Substitutions in a minibinder against a Crocosphaera calcium-binding protein

The target is a calcium-binding protein from Crocosphaera, or possibly one domain of it: MVGDFNGDGRDDIIGFGFNDVQISFSNADGTFSEAQVADIGAEGSSNFTVNSGGWTSQDQYPRAVADIDGDGRDDIIGFGQDSIFYALSEGDGSFTESEILNLEGASNFTIGAGGWTRQGQFPRFLDDINGDDKADIVGFGSESVFAALA

The starting design is a 64-residue minibinder: MKEYVFNLNEDFDKLFSSPEERKEMDELAEKLKEMEKNYPNMTEEERDELVEVGKKFIRLYLKR

The two are predicted to dock like this:
């Protein structure tokens, strides 16, 4: 998965391992830094891996990266069983504690909240839809489009 | 975040005063319904197109 996690305008590499999230930063010369373990400052929070929160596959529990707070750095978002979780990039390979994303109205975009059972059948994406430089959620259902806008 | 649901079978003639916008909404909605048939088998390029078409639809709907 790729995104800009230090805000330097170059896409970096992020990997979701069994126990750890790892990041390798892109250098200006086209090389990548040595992979480092992402510090997700979580006390009792998910770290988006199989062994910390049960993030077993992208089809069942998709993870995505996008700039959700508008600071020019991509963040981590995960669509869990009943909640959407996020962790904000701090620019150095560390992230904030993962938190539940608050939706006004109804809890949607998850298995337990709206029946979003598989990414391949009901795809969900992050992009800036309303032009505020913050990533929004768009989901594609049966003859309907769903959105959550910041 | 504020949530929205957009029905692709809605009557856009009732919602838009511009004939050009009605036509564009009809075209985007039909494209989205056609793309729905391939959700499990989309390529990366088709996923990017889906997001772009969906974004255009939402933006135009909300701008009305």
């Amino acid at each position: 998965m790729v995104g800009d996690f230090n805000g330097d305008g170059r896409d970096d590499i992020i990997g979701f391992g069994f126990n750890d999230v790892q990041i390798s930063f892109s250098n200006a010369d086209g090389t990548f830094s040595e992979a480092q373990v992402a510090d997700i400052g979580a006390e009792g929070s998910s770290n988006f891996t199989v062994n910390s929160g049960g993030w077993t596959s992208q089809d069942q529990y998709p993870r995505a990266v996008a700039d959700i707070d508008g600071d020019g750095r991509d963040d981590i978002i995960g669509f869990g069983q009943d909640s959407i979780f996020y962790a904000l990039s701090e620019g150095d390979g560390s992230f904030t504690e993962s938190e539940i994303l608050n939706l006004e109205g109804a809890s949607n975009f998850t298995i337990g909240a709206g029946g979003w059972t598989r990414q391949g059948q009901f795809p969900r994406f992050l992009d800036d839809i309303n032009g505020d430089d913050k990533a929004d959620i768009v989901g594609f259902g049966s003859e309907s489009v769903f959105a959550a806008l910041a | 975040m504020k949530e929205y649901v957009f029905n692709l079978n809605e009557d856009f003639d009732k919602l838009f005063s511009s004939p050009e916008e009605r036509k564009e909404m009809d075209e985007l909605a039909e494209k989205l319904k056609e793309m729905e048939k391939n959700y499990p088998n989309m390529t990366e390029e088709e996923r990017d197109e889906l997001v772009e078409v969906g974004k255009k639809f939402i933006r135009l709907y909300l701008k009305r």

The binder's N-terminal strand pairs with the target strand running from S144 to L149, while its two helices lie against target F125, D127, I129 and F140. Throughout, residues numbered above 100 belong to the target and the rest to the binder. Every structure, and every gain, loss or tie, is computed rather than measured.

Round 1 makes K2R in the binder's strand, where K2 forms a backbone hydrogen bond with target L149. With the starting design as the baseline, predicted affinity stays about level, and K2 is retained. Arginine makes the same bond, probably because main-chain pairing asks little of this side chain.

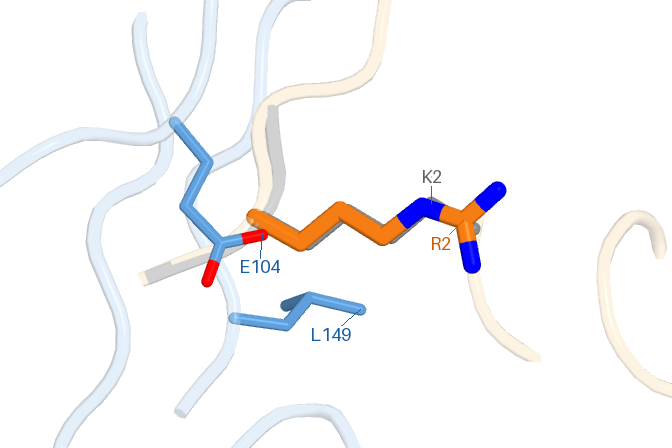
K2R near E104 and L149, with the old side chain in gray, the new one in orange and target residues in blue. Here and below, any dashes link polar atoms that lie close in one sampled model; a bond that most other predictions lack is treated as absent in the text.

Round 2 makes Y39F at a loop tyrosine that rests against target P123 and F140. Think of it as a predicted upgrade to binding, and the new running best. Phenylalanine keeps both contacts, so the hydroxyl appears dispensable on this nonpolar patch. Binder E3 also gains a hydrogen bond to the backbone of S107, leaving the source of the improvement uncertain.

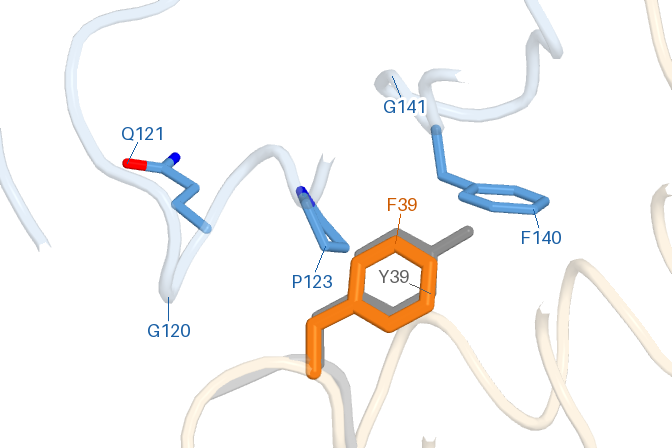
Y39F beside target P123 and F140.

Round 3 examines K2R+L32I+F39Y. K2 pairs with L149, L32 in the first helix touches F140, and F39 meets P123 and F140. Predicted binding is diminished, and the set is dropped. I32 adds a contact with V145 while the other two positions keep their partners. Undoing Y39F may account for the decline, though L32I could contribute.

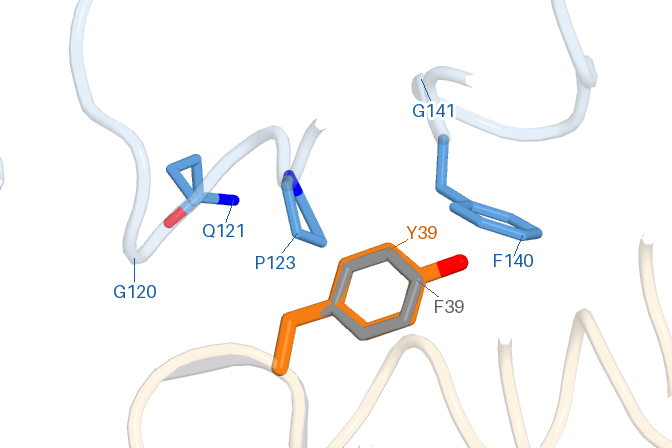
F39Y beside target P123 and F140.

Round 4 tries N7H at a strand position that only grazes target E143 and S144. The variant shows essentially unchanged binding in the prediction and is not kept. Histidine hydrogen-bonds to S144, but binder L8 loses contact with V145, and the two effects may cancel.

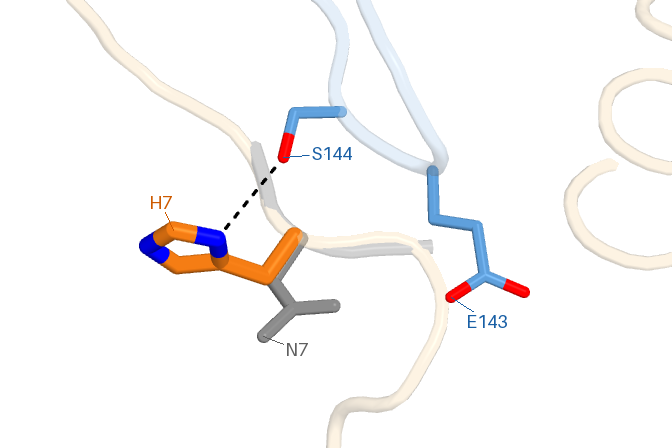
N7H with target E143 and S144.

Round 5 makes M1Q. M1 nestles among target L101, L103, D136, I137 and A148 through A150, and its backbone bonds to N102 and E104. The computed binding call is a loss, so methionine stays. Glutamine retains only L103, L149, A150 and the bond to E104. Its polar amide seems poorly suited to this largely hydrophobic pocket.

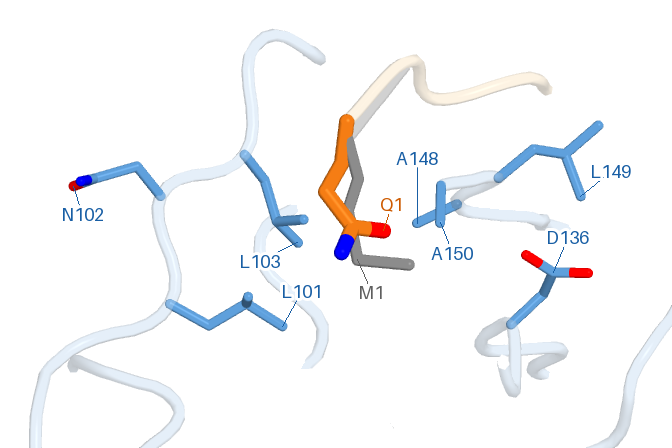
M1Q among target L101, L103, A148 and L149.

Round 6 tests N7E, replacing the asparagine that skims E143 and S144. The variant is predicted to perform on par with the running best, which stands. Glutamate remains just as peripheral, which may explain why its charge is tolerated near E143.

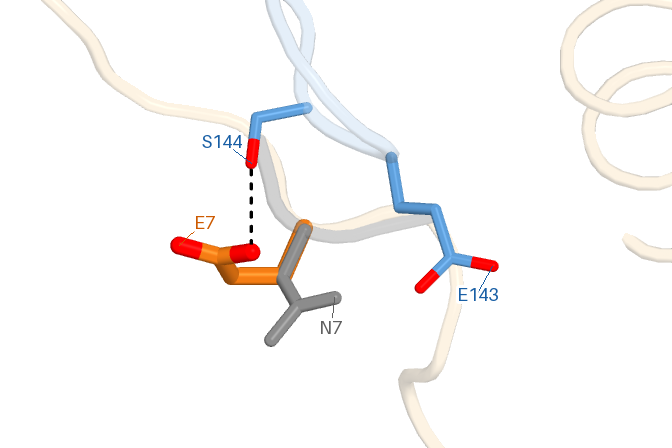
N7E with target E143 and S144.

Round 7 combines M1W+N7K+L50Y. M1 fills its pocket, N7 lies at the rim, and L50 in the second helix touches F125 and F140. Relative to the running best, the combination sharply lowers predicted affinity and is discarded. Tryptophan keeps most pocket contacts but loses the backbone bonds to N102 and E104, Y50 loses F125, and K7 stays peripheral. Either bulky ring may fit badly, but their effects cannot be separated.

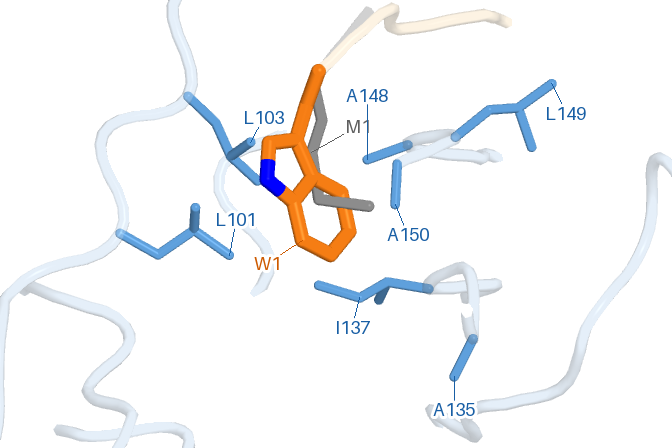
M1W among target L101, L103, I137 and A148.

Round 8 makes F6Q+L8V+L50I. F6 and L8 both lean on target V145, L8 also meets E143, and L50 touches F125 and F140. This amounts to a large downgrade in predicted binding and is not carried forward. Q6 and V8 keep their backbone bonds, but both side chains lose V145, whereas I50 keeps its partners. Thinner nonpolar packing along the strand is a plausible cause.

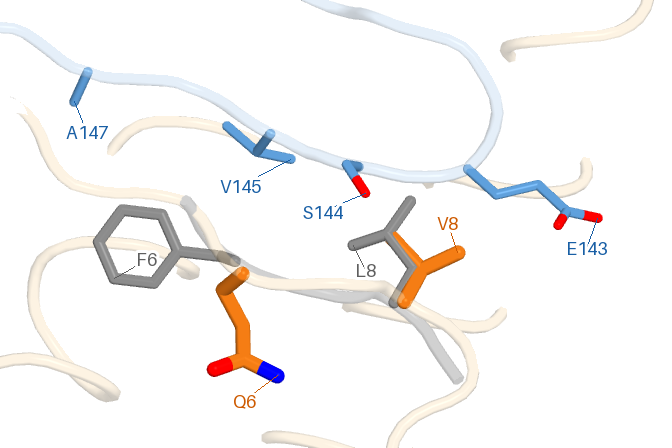
L8V and F6Q along target E143, S144, V145 and A147.

Round 9 examines E3Q+N7D+F39Y. Strand residue E3 touches L103, G105 and S107 and bonds to the S107 backbone, N7 grazes E143 and S144, and F39 rests on P123 and F140. Predicted binding is enhanced, and all three substitutions enter the running best. Q3 hydrogen-bonds to N108 and to the backbones of E104 and A106, D7 hardly reaches the target, and Y39 keeps the same partners. An amide can donate hydrogen bonds as well as accept them, which may suit this target loop better than a carboxylate, although Q3 is not tested alone.

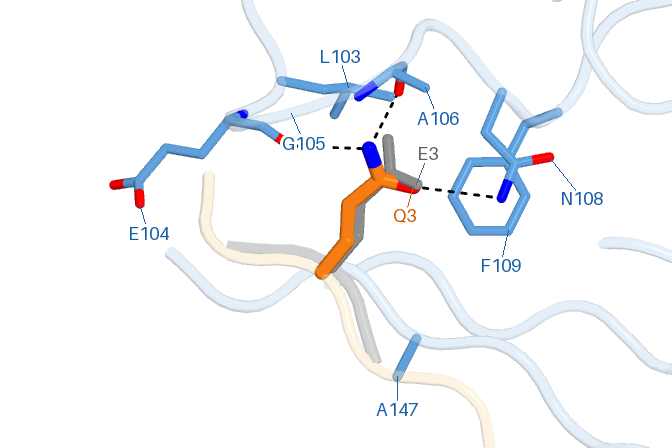
E3Q beside target L103, E104, A106 and N108.

Round 10 tries K2R+F6I+P40E. K2 pairs with L149, F6 lies against V145, and loop residue P40 brushes G120. The variant shows reduced binding in the prediction and is set aside. E40 gains a salt bridge to target R118, but I6 loses its packing with V145, and binder E36 loses its hydrogen bonds to S142 and E143. These losses may outweigh the new charge pair.

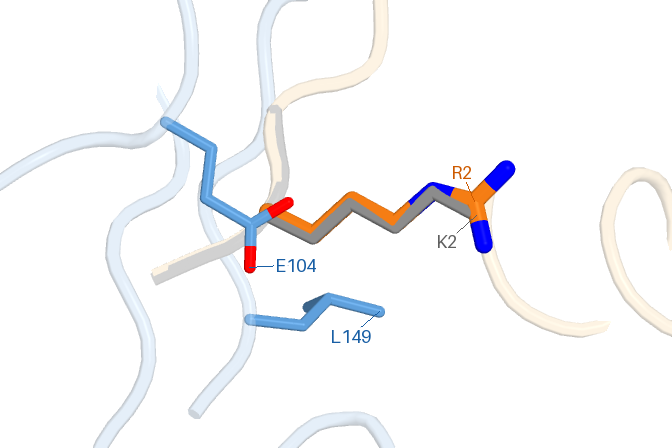
K2R near target E104 and L149.

Round 11 makes K2H+E36Y+L50S. K2 pairs with L149, E36 in the first helix bonds to S142 and the E143 backbone, and L50 touches F140. The computed binding call is a heavy loss, and none is kept. H2 adds a bond to E104, Y36 trades its hydrogen bonds for packing along F140 through S142, and S50 scarcely reaches F140. Binder Y39 also loses F140, so both polar anchoring and hydrophobic cover probably suffer.

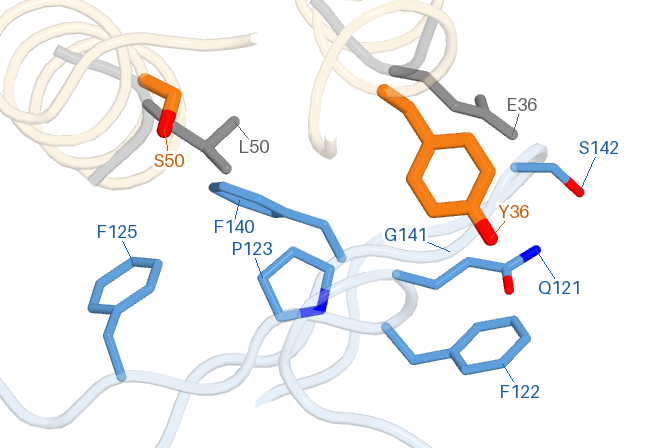
E36Y and L50S around target F125, F140 and S142.

Round 12 tests L8F just beyond the strand, where leucine contacts E143, S144 and V145. The variant is predicted to perform far worse than the running best, so leucine remains. Phenylalanine keeps the same partners and backbone bond, so local contacts do not explain the drop. Binder K33, R47 and V51 lose contacts, hinting that the ring displaces the helices.

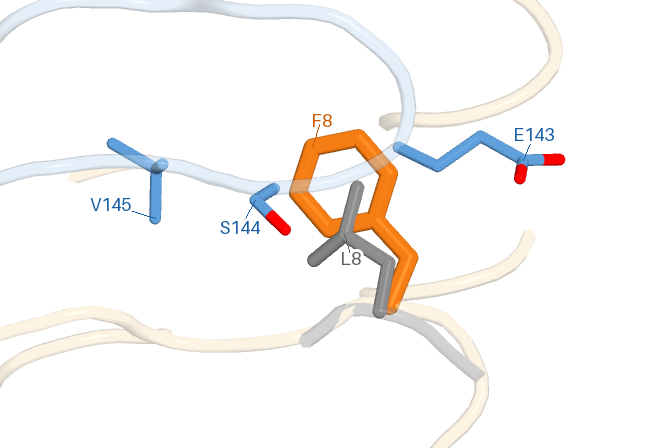
L8F beside target E143, S144 and V145.

Round 13 makes V5M at a strand valine resting on target F146. Predicted affinity stays near the baseline of the running best, and valine is retained. Methionine touches the same ring and adds nothing else, suggesting that either nonpolar side chain suffices.

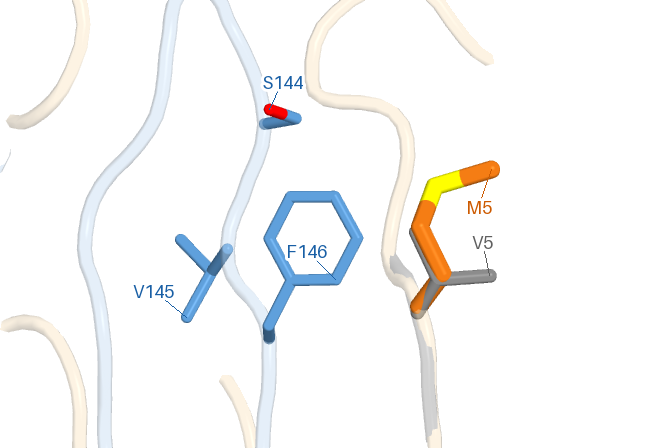
V5M near target S144, V145 and F146.

Round 14 takes F6I alone, replacing the ring that lies against V145. Think of it as a predicted downgrade to binding, which leaves F6 in place. Isoleucine preserves the backbone bond but loses the packing, as glutamine does in round 8. Binder F57 now meets V145, apparently without making up for the reach of F6.

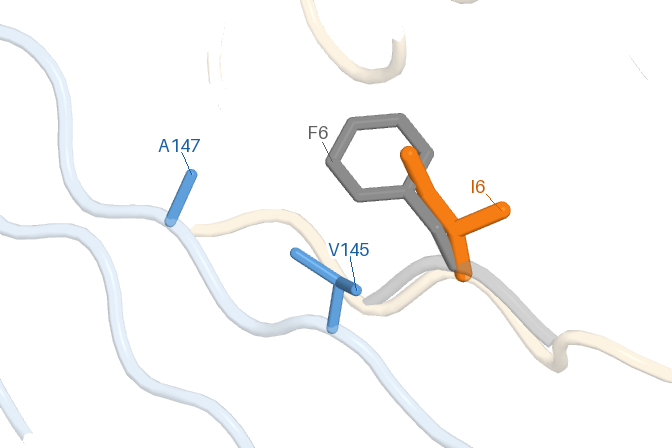
F6I near target V145 and A147.

Round 15 examines V51F in the second helix, where valine touches F125 and D127. Predicted binding is diminished, and valine stays. The ring additionally reaches L126 and V138, while binder K33 loses E143. The extra bulk may shift how the helices sit, at a cost the added contacts do not repay.

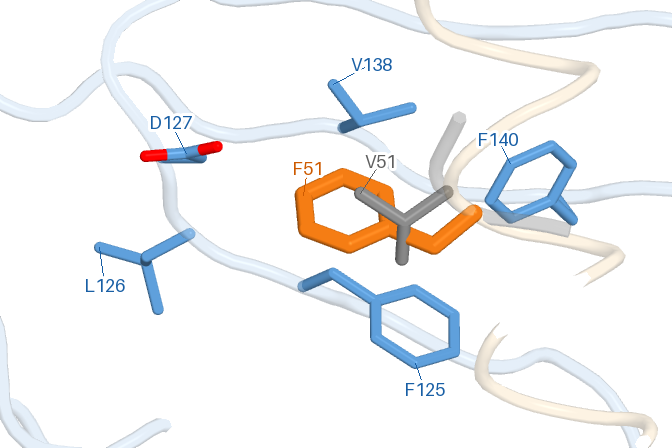
V51F among target F125, L126, D127 and V138.

Round 16 combines M1S+K2R+F6I, changing the pocket methionine, the lysine paired with L149 and the ring on V145. The variant shows greatly reduced binding in the prediction and is dropped. Serine touches only A150 and loses the backbone bonds to N102 and E104, I6 again loses its packing, and binder Q3 loses its bond to N108. Since K2R alone is neutral and F6I alone costs less, the emptied pocket probably deepens the loss.

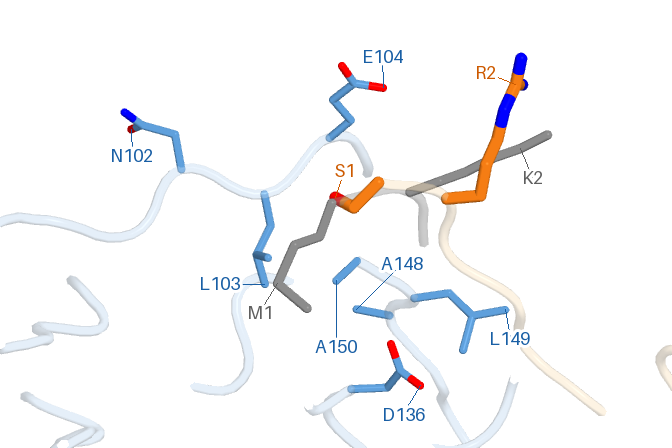
M1S and K2R near target N102, L103, E104 and L149.

The best design overall comes from round 9 and is predicted to bind better than the start, with a confidently modelled interface. Because position 39 returns to tyrosine, its net change is E3Q+N7D: MKQYVFDLNEDFDKLFSSPEERKEMDELAEKLKEMEKNYPNMTEEERDELVEVGKKFIRLYLKR

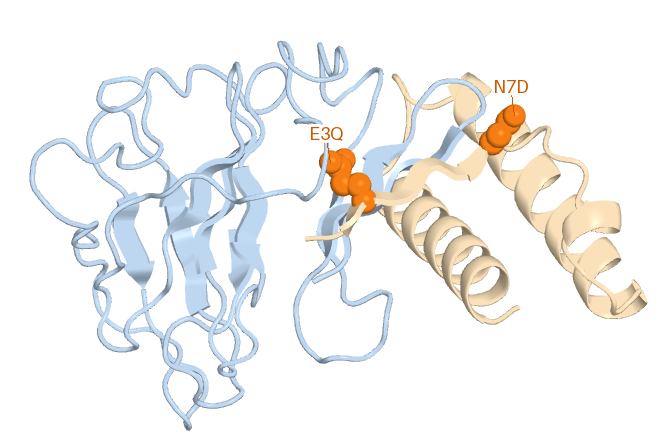
The final complex, with the target in pale blue, the binder in pale orange and the E3Q and N7D side chains as orange spheres.

Against this target, the predictions favor a binder strand paired with S144 through L149 and secured by well-fitted nonpolar side chains: methionine at position 1 in the pocket lined by L101, L103 and I137, and phenylalanine at 6 and leucine at 8 against V145. Glutamine at 3 appears to suit the loop from E104 to N108. Positions 2, 5 and 7 tolerate the single substitutions tried.

Across the helices and their connecting loop, the favored design has E36 bonding to S142 and E143, L32 and L50 on F140, a compact V51 on F125, K55 paired with D127, and an aromatic ring at 39. Phenylalanine beats tyrosine there in isolation but is untested alongside Q3 and D7. Support for L32, E36 and L50 comes only from combined substitutions, and K55 is never varied. The predictions argue against polar residues at 1, smaller side chains at 6, and phenylalanine's bulk at 8 or 51, even where it touches more of the target.